The site addressed here, on a bacterial secondary thiamine-phosphate synthase, posed a problem of mixed chemistry. Proline, leucine, isoleucine and aromatic side chains formed a nonpolar patch where a helix met neighbouring strands, and arginines and a glutamate lay alongside it. A binder had to cover the patch while accommodating charges of both signs.

Target sequence: MNWYKDTLTIRTHGKGLYPFTPLVTERLRRWGAREGLCCLYVQHTSASLVISENYDPTAKMDLETFMERLVPENQTWFRHTLEGADDSPSHIRAMLTQPSLTIPIDDGALSLGTWQGIYLFEHRNHPQARSVLLRVLDV

Starting minibinder, 76 residues: SYRDLTDEEADELADYLSGYSLDEIVKFFDKLSEDDALKVFAYFYVQDQGKAKKLLEKFKKENPEFYKELMKYMNQ

Predicted starting complex, target first:
């Protein structure tokens, strides 16, 4: 049984979904992980993780548009306002999505369906460097 | 063999390569070990998925063995 650890850095340039599946699968190849669990954890309160369709780009555009409509900036009930207009919405958007993912590893590969991709969901408007912990238990 | 690229070095190289034509990028990839090439491509994909997909089509034609390795780890 092996325990593999890395930290992935995803550079973002504004709100949206950033595909990063190849960074994960390259580590699995590098480590020779065959059977087990892959855990991803985003170390930020203003970004999150989503598994979504990676085939038709309009699918991710609909998710991005939906989130903009659901959690607009500058609501009168926001009390957390000193970190910019996008900061309070970013926390709400992160709360509505996931800080972590657990994905099975079978036969040396993530057990993703054909159309599933792993995305970092950036909720801030400005460039960011996002840390995603990668933890792999290879049994 | 030479030391493998760190993830930071691969990320920087991918960013540097983004300013080149697809033909030039393929030639740079030919100079890398397979392990380094997979790492650089992963960062290239994250930085510019659209151009990375076009680069895949170039690899399919010009380096099919590397293309097969990439496709093991790519989203569709």

All structures and binding outcomes described here were computed, and none was measured.

In the starting model, the binder's third helix laid Ala42, Tyr43, Tyr45 and Val46 across target Pro19, Phe20, Pro22 and Leu23. Acidic binder residues paired with target Arg11, Arg27, Arg29 and Arg30. Every replacement below was made in the binder. Each mutant was built from and compared with the reference, meaning the best design up to that point.

## Mutant 1: p.Tyr73Met

The main point about p.Tyr73Met was that it strengthened the predicted interaction with the target. In the binder's fifth helix, Tyr73 had rested against target Thr25 and Arg29. Methionine kept a backbone hydrogen bond to Thr25 but settled against target Pro22 and Glu26, suggesting that a flexible nonpolar chain fitted this helix surface better than a rigid ring. The replacement was carried forward.

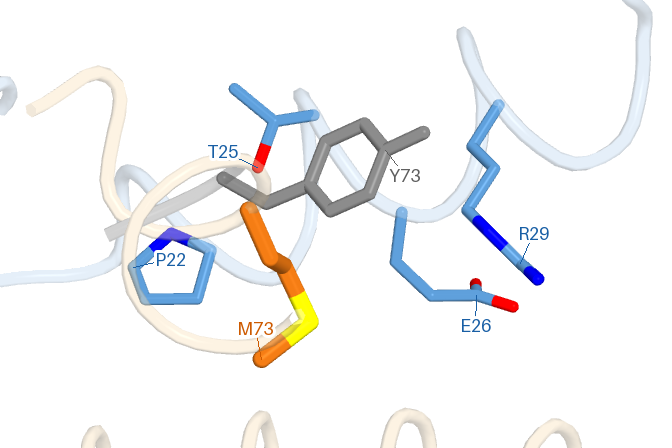
The p.Tyr73Met site, with the old side chain in gray, the new one in orange, and target Pro22, Thr25, Glu26 and Arg29 in blue. Only one of the repeated predictions is pictured each time, with dashes for its possible hydrogen bonds; only those that persist from model to model count as bonds in the text.

## Mutant 2: p.Lys39Arg

The p.Lys39Arg mutant was predicted to bind about as tightly as the reference. Lys39, in the binder's third helix, had sat near the like charge of target Arg30. Arginine added packing against target Glu26 and Arg30 and a salt bridge to Glu26, but the repulsion remained and may have offset them. Lysine was kept.

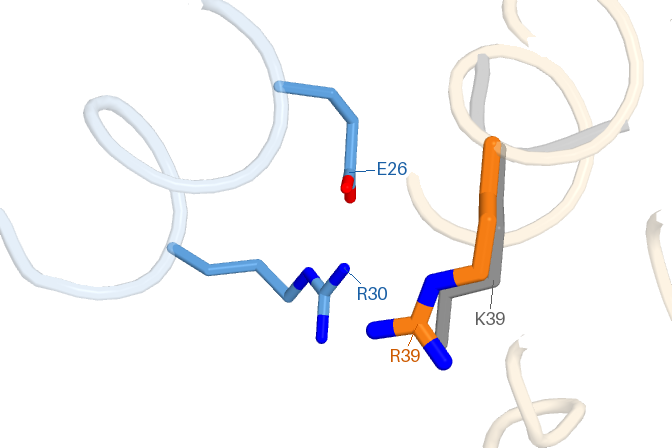
The p.Lys39Arg site beside target Glu26 and Arg30.

## Mutant 3: p.Asp30Ser and p.Gln49Asp

The binder was altered by p.Asp30Ser and p.Gln49Asp, and its modelled grip on the target tightened. Position 30, in the second helix, had no lasting target contact before or after. Position 49, in the fourth, lay against target Pro19 as either residue. These unchanged contacts did not explain the gain, and neither replacement was tested alone. Both entered the reference.

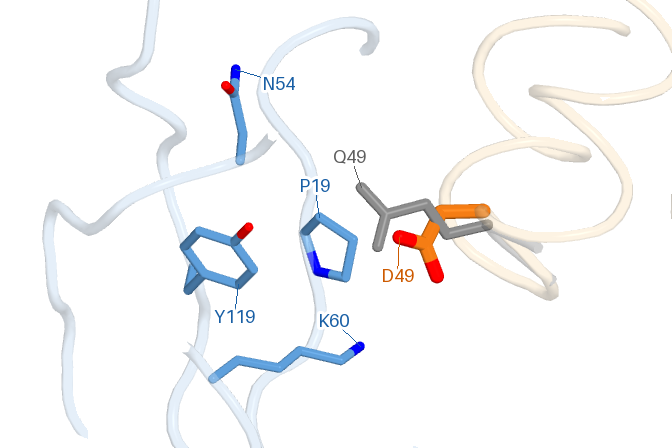
The p.Gln49Asp site with target Pro19, Asn54, Lys60 and Tyr119.

## Mutant 4: p.Asp4Glu

In the prediction, p.Asp4Glu was essentially binding-neutral. The replacement lengthened an acidic side chain in a binder loop by one methylene, and neither version engaged the target steadily. The reference stood.

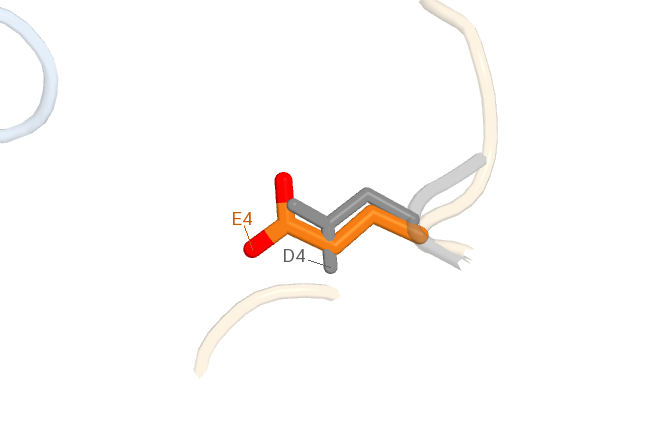
The p.Asp4Glu site, with no target residue near enough to be drawn.

## Mutant 5: p.Val46Thr

Swapping in p.Val46Thr left an about equally good predicted binder. Val46 had nestled against target Phe20 and Leu23. Threonine, similar in shape but polar, kept the Leu23 contact and hydrogen-bonded to the backbone of target Pro19, while binder Glu34 lost its salt bridge to target Arg29. The new bond may have roughly paid for the losses. Valine stayed.

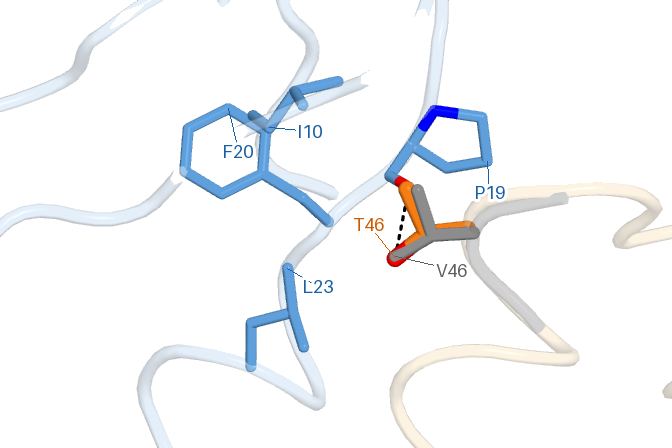
The p.Val46Thr site among target Ile10, Pro19, Phe20 and Leu23.

## Mutant 6: p.Tyr43Gln

For the p.Tyr43Gln mutant, the computed strength of binding persisted. Tyr43, in the binder's third helix, had leaned on target Leu23 and hydrogen-bonded to target Arg27. Glutamine retained only the Leu23 contact, which apparently sufficed in this background. The replacement was not adopted.

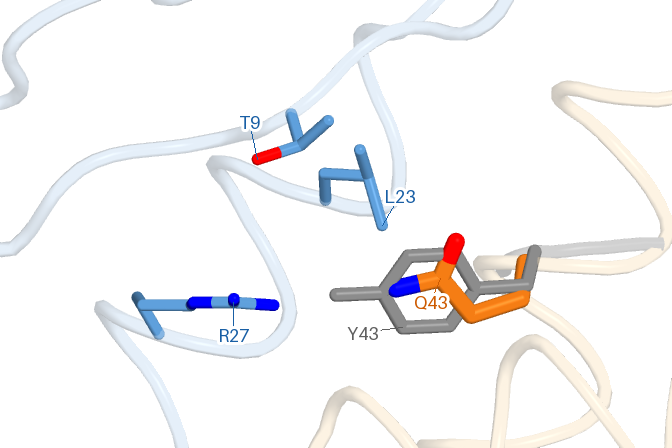
The p.Tyr43Gln site with target Thr9, Leu23 and Arg27.

## Mutant 7: p.Asp4Glu and p.Val46Thr

The finding for p.Asp4Glu with p.Val46Thr was that the pair left the predicted interaction much as it was. Binder Glu4 found no stable partner, and Thr46 touched target Leu23 without valine's contact to Phe20. Two individually neutral replacements thus stayed neutral together, and the reference was unchanged.

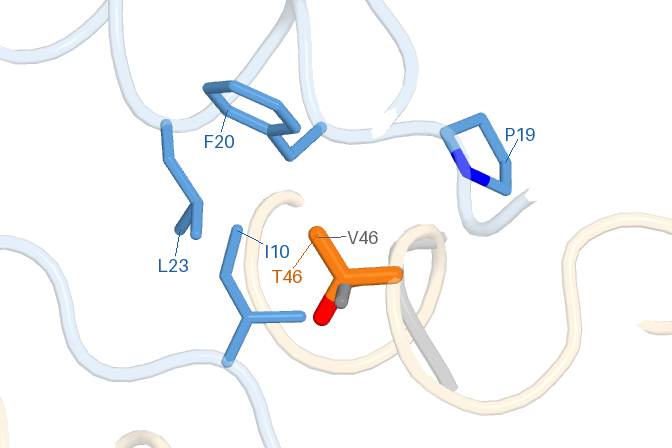
The p.Val46Thr site in this double mutant, with target Ile10, Pro19, Phe20 and Leu23.

## Mutant 8: p.Lys39Arg and p.Val46Thr

With p.Lys39Arg and p.Val46Thr, the modelled complex held together about as tightly as that of the reference. Binder Arg39 again bridged to target Glu26 while remaining near the positive Arg30. Thr46 this time reproduced valine's packing against target Phe20 and Leu23, so threonine's contacts varied between mutants without any evident benefit. Neither replacement was kept.

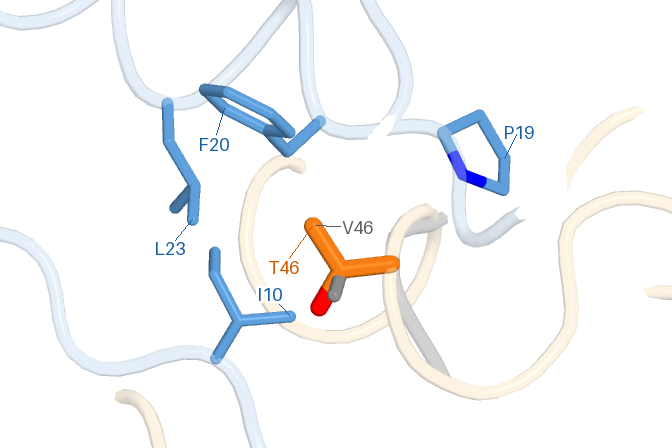
The p.Val46Thr site facing target Ile10, Pro19, Phe20 and Leu23.

## Mutant 9: p.Gln76Lys

The binder received p.Gln76Lys, and its predicted grip stayed about the same. Its terminal Gln76 had only grazed target Asn54 and Thr114, whereas lysine hydrogen-bonded to the Thr114 backbone. At a chain end, such a bond may have earned little against competing water. Glutamine was retained.

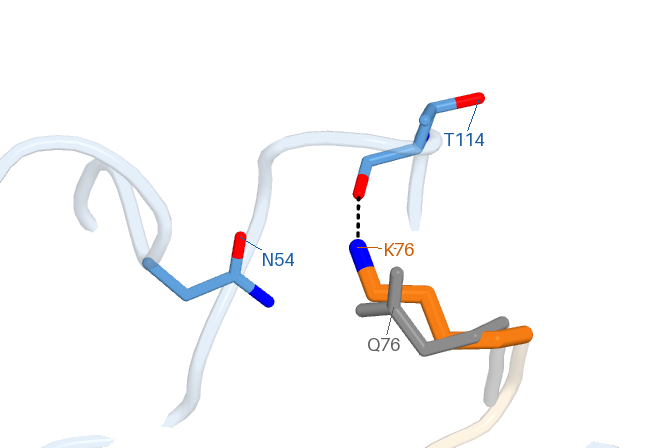
The p.Gln76Lys site near target Asn54 and Thr114.

## Mutant 10: p.Val46Leu

The replacement p.Val46Leu was a gain for predicted binding. Where valine had met target Phe20 and Leu23, the longer leucine reached Ile10 and Tyr18 on the target's strands, plausibly filling the nonpolar patch more fully. Elsewhere, binder Asp7 lost its salt bridge to target Arg30 but also escaped the like charges of target Asp6 and Glu26, which may have contributed. This mutant became the reference.

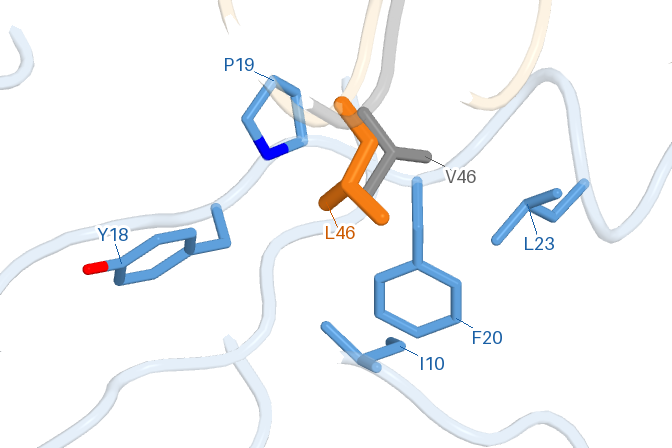
The p.Val46Leu site with target Ile10, Tyr18, Pro19, Phe20 and Leu23.

## Mutant 11: p.Asp11Ile

Introducing p.Asp11Ile left a weaker predicted binder. Asp11, in the binder's first helix, had formed a salt bridge with target Arg11, and isoleucine merely lay against that arginine. New packing of binder Lys39 on target Glu26 and binder Leu46 on target Pro19 did not compensate, implying that the charge pair was worth more. Aspartate stayed.

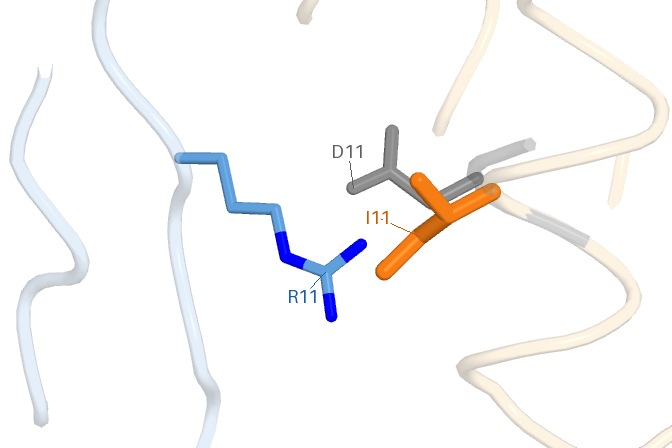
The p.Asp11Ile site beside target Arg11.

## Mutant 12: p.Asp4Glu

For p.Asp4Glu, now made in the Leu46 reference, the computed strength of binding shrank. Binder Asp4 had made no steady contact, and glutamate only brushed target Arg30. So faint a contact did not account for the loss from a previously neutral replacement, which was set aside.

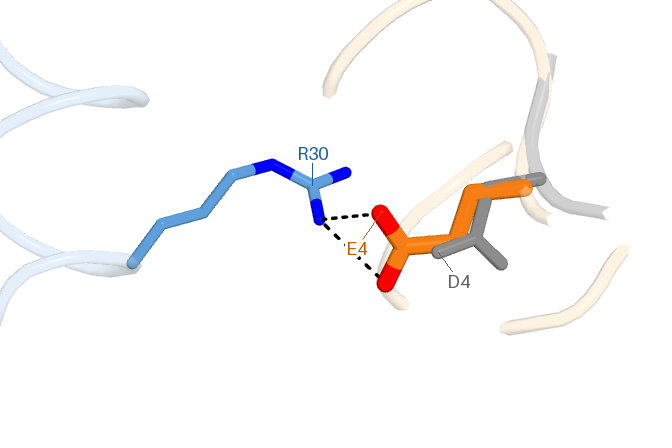
The p.Asp4Glu site with target Arg30.

## Mutant 13: p.Leu46Arg

The thing to know about p.Leu46Arg was that it greatly weakened the predicted interaction. Leucine had sat against target Ile10 and Tyr18, but the arginine mutant could not be placed reliably on the target, so its contacts were unknown. The cost of burying a long, charged side chain in a nonpolar patch was a likely cause. Leucine was kept.

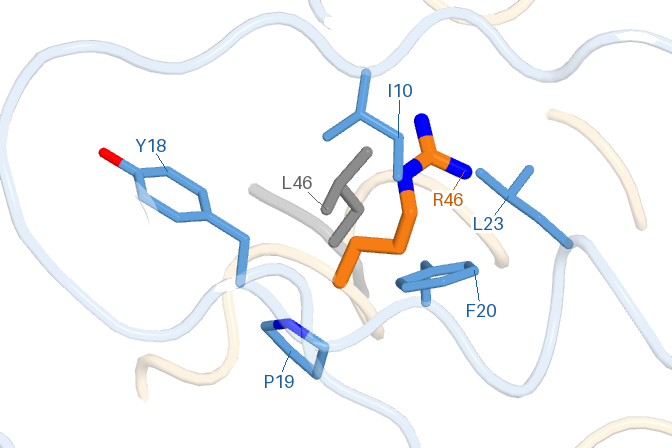
The p.Leu46Arg mutant overlaid on the earlier design's pose, with target Ile10, Tyr18, Pro19, Phe20 and Leu23.

## Mutant 14: p.Lys39Glu and p.Leu46Arg

The mutant combining p.Lys39Glu and p.Leu46Arg was predicted to bind far less tightly than the reference. Binder Glu39 formed salt bridges with target Arg27 and Arg30, though it approached the like charge of Glu26. Binder Arg46 hydrogen-bonded to the backbone of target Thr9 and lay along Ile10 and Leu23, giving up Tyr18. In addition, binder Arg3 came near target Arg30, and binder Glu34 lost its bridge to target Arg29.

Since p.Leu46Arg alone had been so damaging, it probably drove this loss too, leaving the separate effect of p.Lys39Glu unknown. Neither was carried forward.

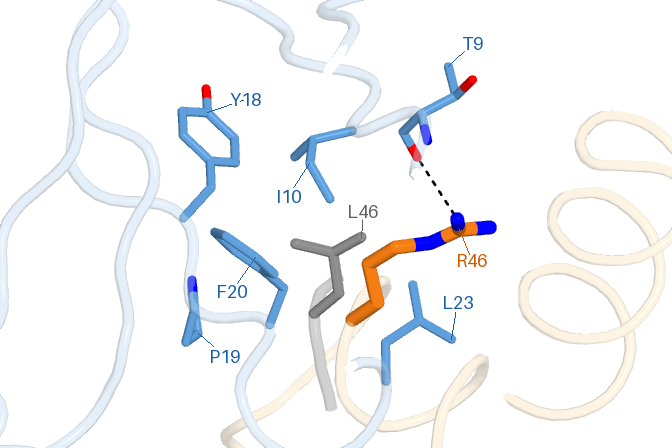
The p.Leu46Arg site with target Thr9, Ile10, Tyr18, Pro19, Phe20 and Leu23.

## Mutant 15: p.Tyr43Gln

The binder was again altered by p.Tyr43Gln, and this time its modelled grip loosened sharply. In this reference, Tyr43 packed against target Leu23 without the earlier hydrogen bond to Arg27, and glutamine scarcely reached Leu23. The same replacement had kept that packing beside Val46, so Leu46 may have seated the helix in a way that required the larger ring. Tyrosine stayed.

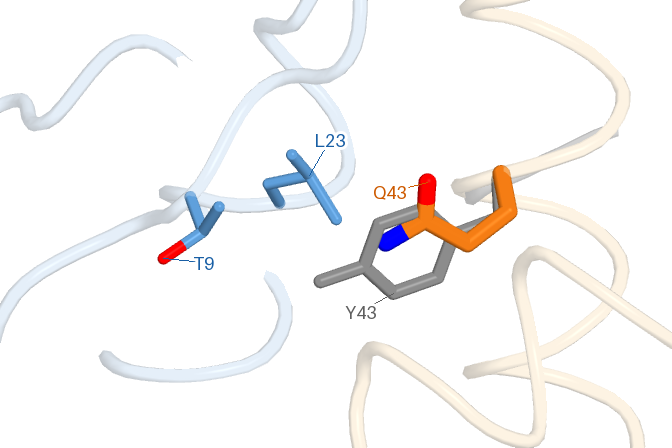
The p.Tyr43Gln site near target Thr9 and Leu23.

## Mutant 16: p.Asp11Ile and p.Leu46Thr

Together, p.Asp11Ile and p.Leu46Thr were a loss for predicted binding. Binder Ile11 traded the salt bridge for packing against target Thr9 and Arg11. Binder Thr46 gave up target Ile10 and Tyr18 for a hydrogen bond to the Pro19 backbone. Elsewhere, binder Tyr43 regained its bond to target Arg27, binder Met74 met target Pro22, and binder Asp7 neared the like charge of target Asp6. Earlier mutants suggested that both replacements could have cost something, but their shares were not separable. The reference stood.

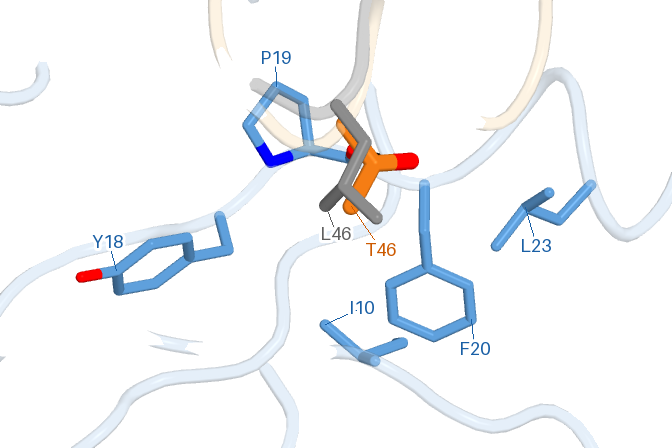
The p.Leu46Thr site with target Ile10, Tyr18, Pro19, Phe20 and Leu23.

## The resulting design

The best design was mutant 10, carrying p.Asp30Ser, p.Val46Leu, p.Gln49Asp and p.Tyr73Met. It was predicted to bind far better than the starting design, with a confidently modelled interface.

Final sequence: SYRDLTDEEADELADYLSGYSLDEIVKFFSKLSEDDALKVFAYFYLQDDGKAKKLLEKFKKENPEFYKELMKMMNQ

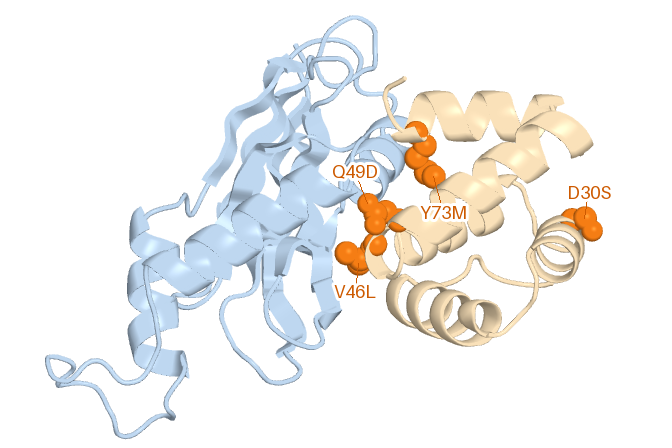
The whole final complex, with the target in pale blue, the binder in pale orange and the side chains that differ from the start as orange spheres.

## What the target wanted from a binder

The predictions favored a nonpolar centre on the binder's third helix. Leucine was the best residue tried at position 46, reaching target Ile10 and Tyr18, and alongside it tyrosine at 43 was strongly preferred to glutamine over target Leu23. Binder Ala42 and Tyr45, never varied, covered target Pro19, Pro22 and Leu23 between them. Methionine at binder position 73 extended the packing to target Pro22 and Glu26.

Around that centre, the favored design set acids against the target's positive charges. Binder Asp11 opposite target Arg11 had the most direct support. Binder Asp7 paired with target Arg27, and binder Glu34, Asp35 and Glu69 with target Arg29, although these went untested. Binder Asp49 bridged to target Lys60 in the final model, but its benefit was never separated from that of Ser30.

The predictions argued against arginine at binder position 46 and against trading the salt bridge at 11 for nonpolar packing. Extra polar contacts from binder Arg39, Thr46 or Lys76 brought no clear gain. They also warned against assuming that a neutral replacement would stay neutral: p.Asp4Glu and p.Tyr43Gln were tolerated with Val46, yet both weakened predicted binding once Leu46 was in place.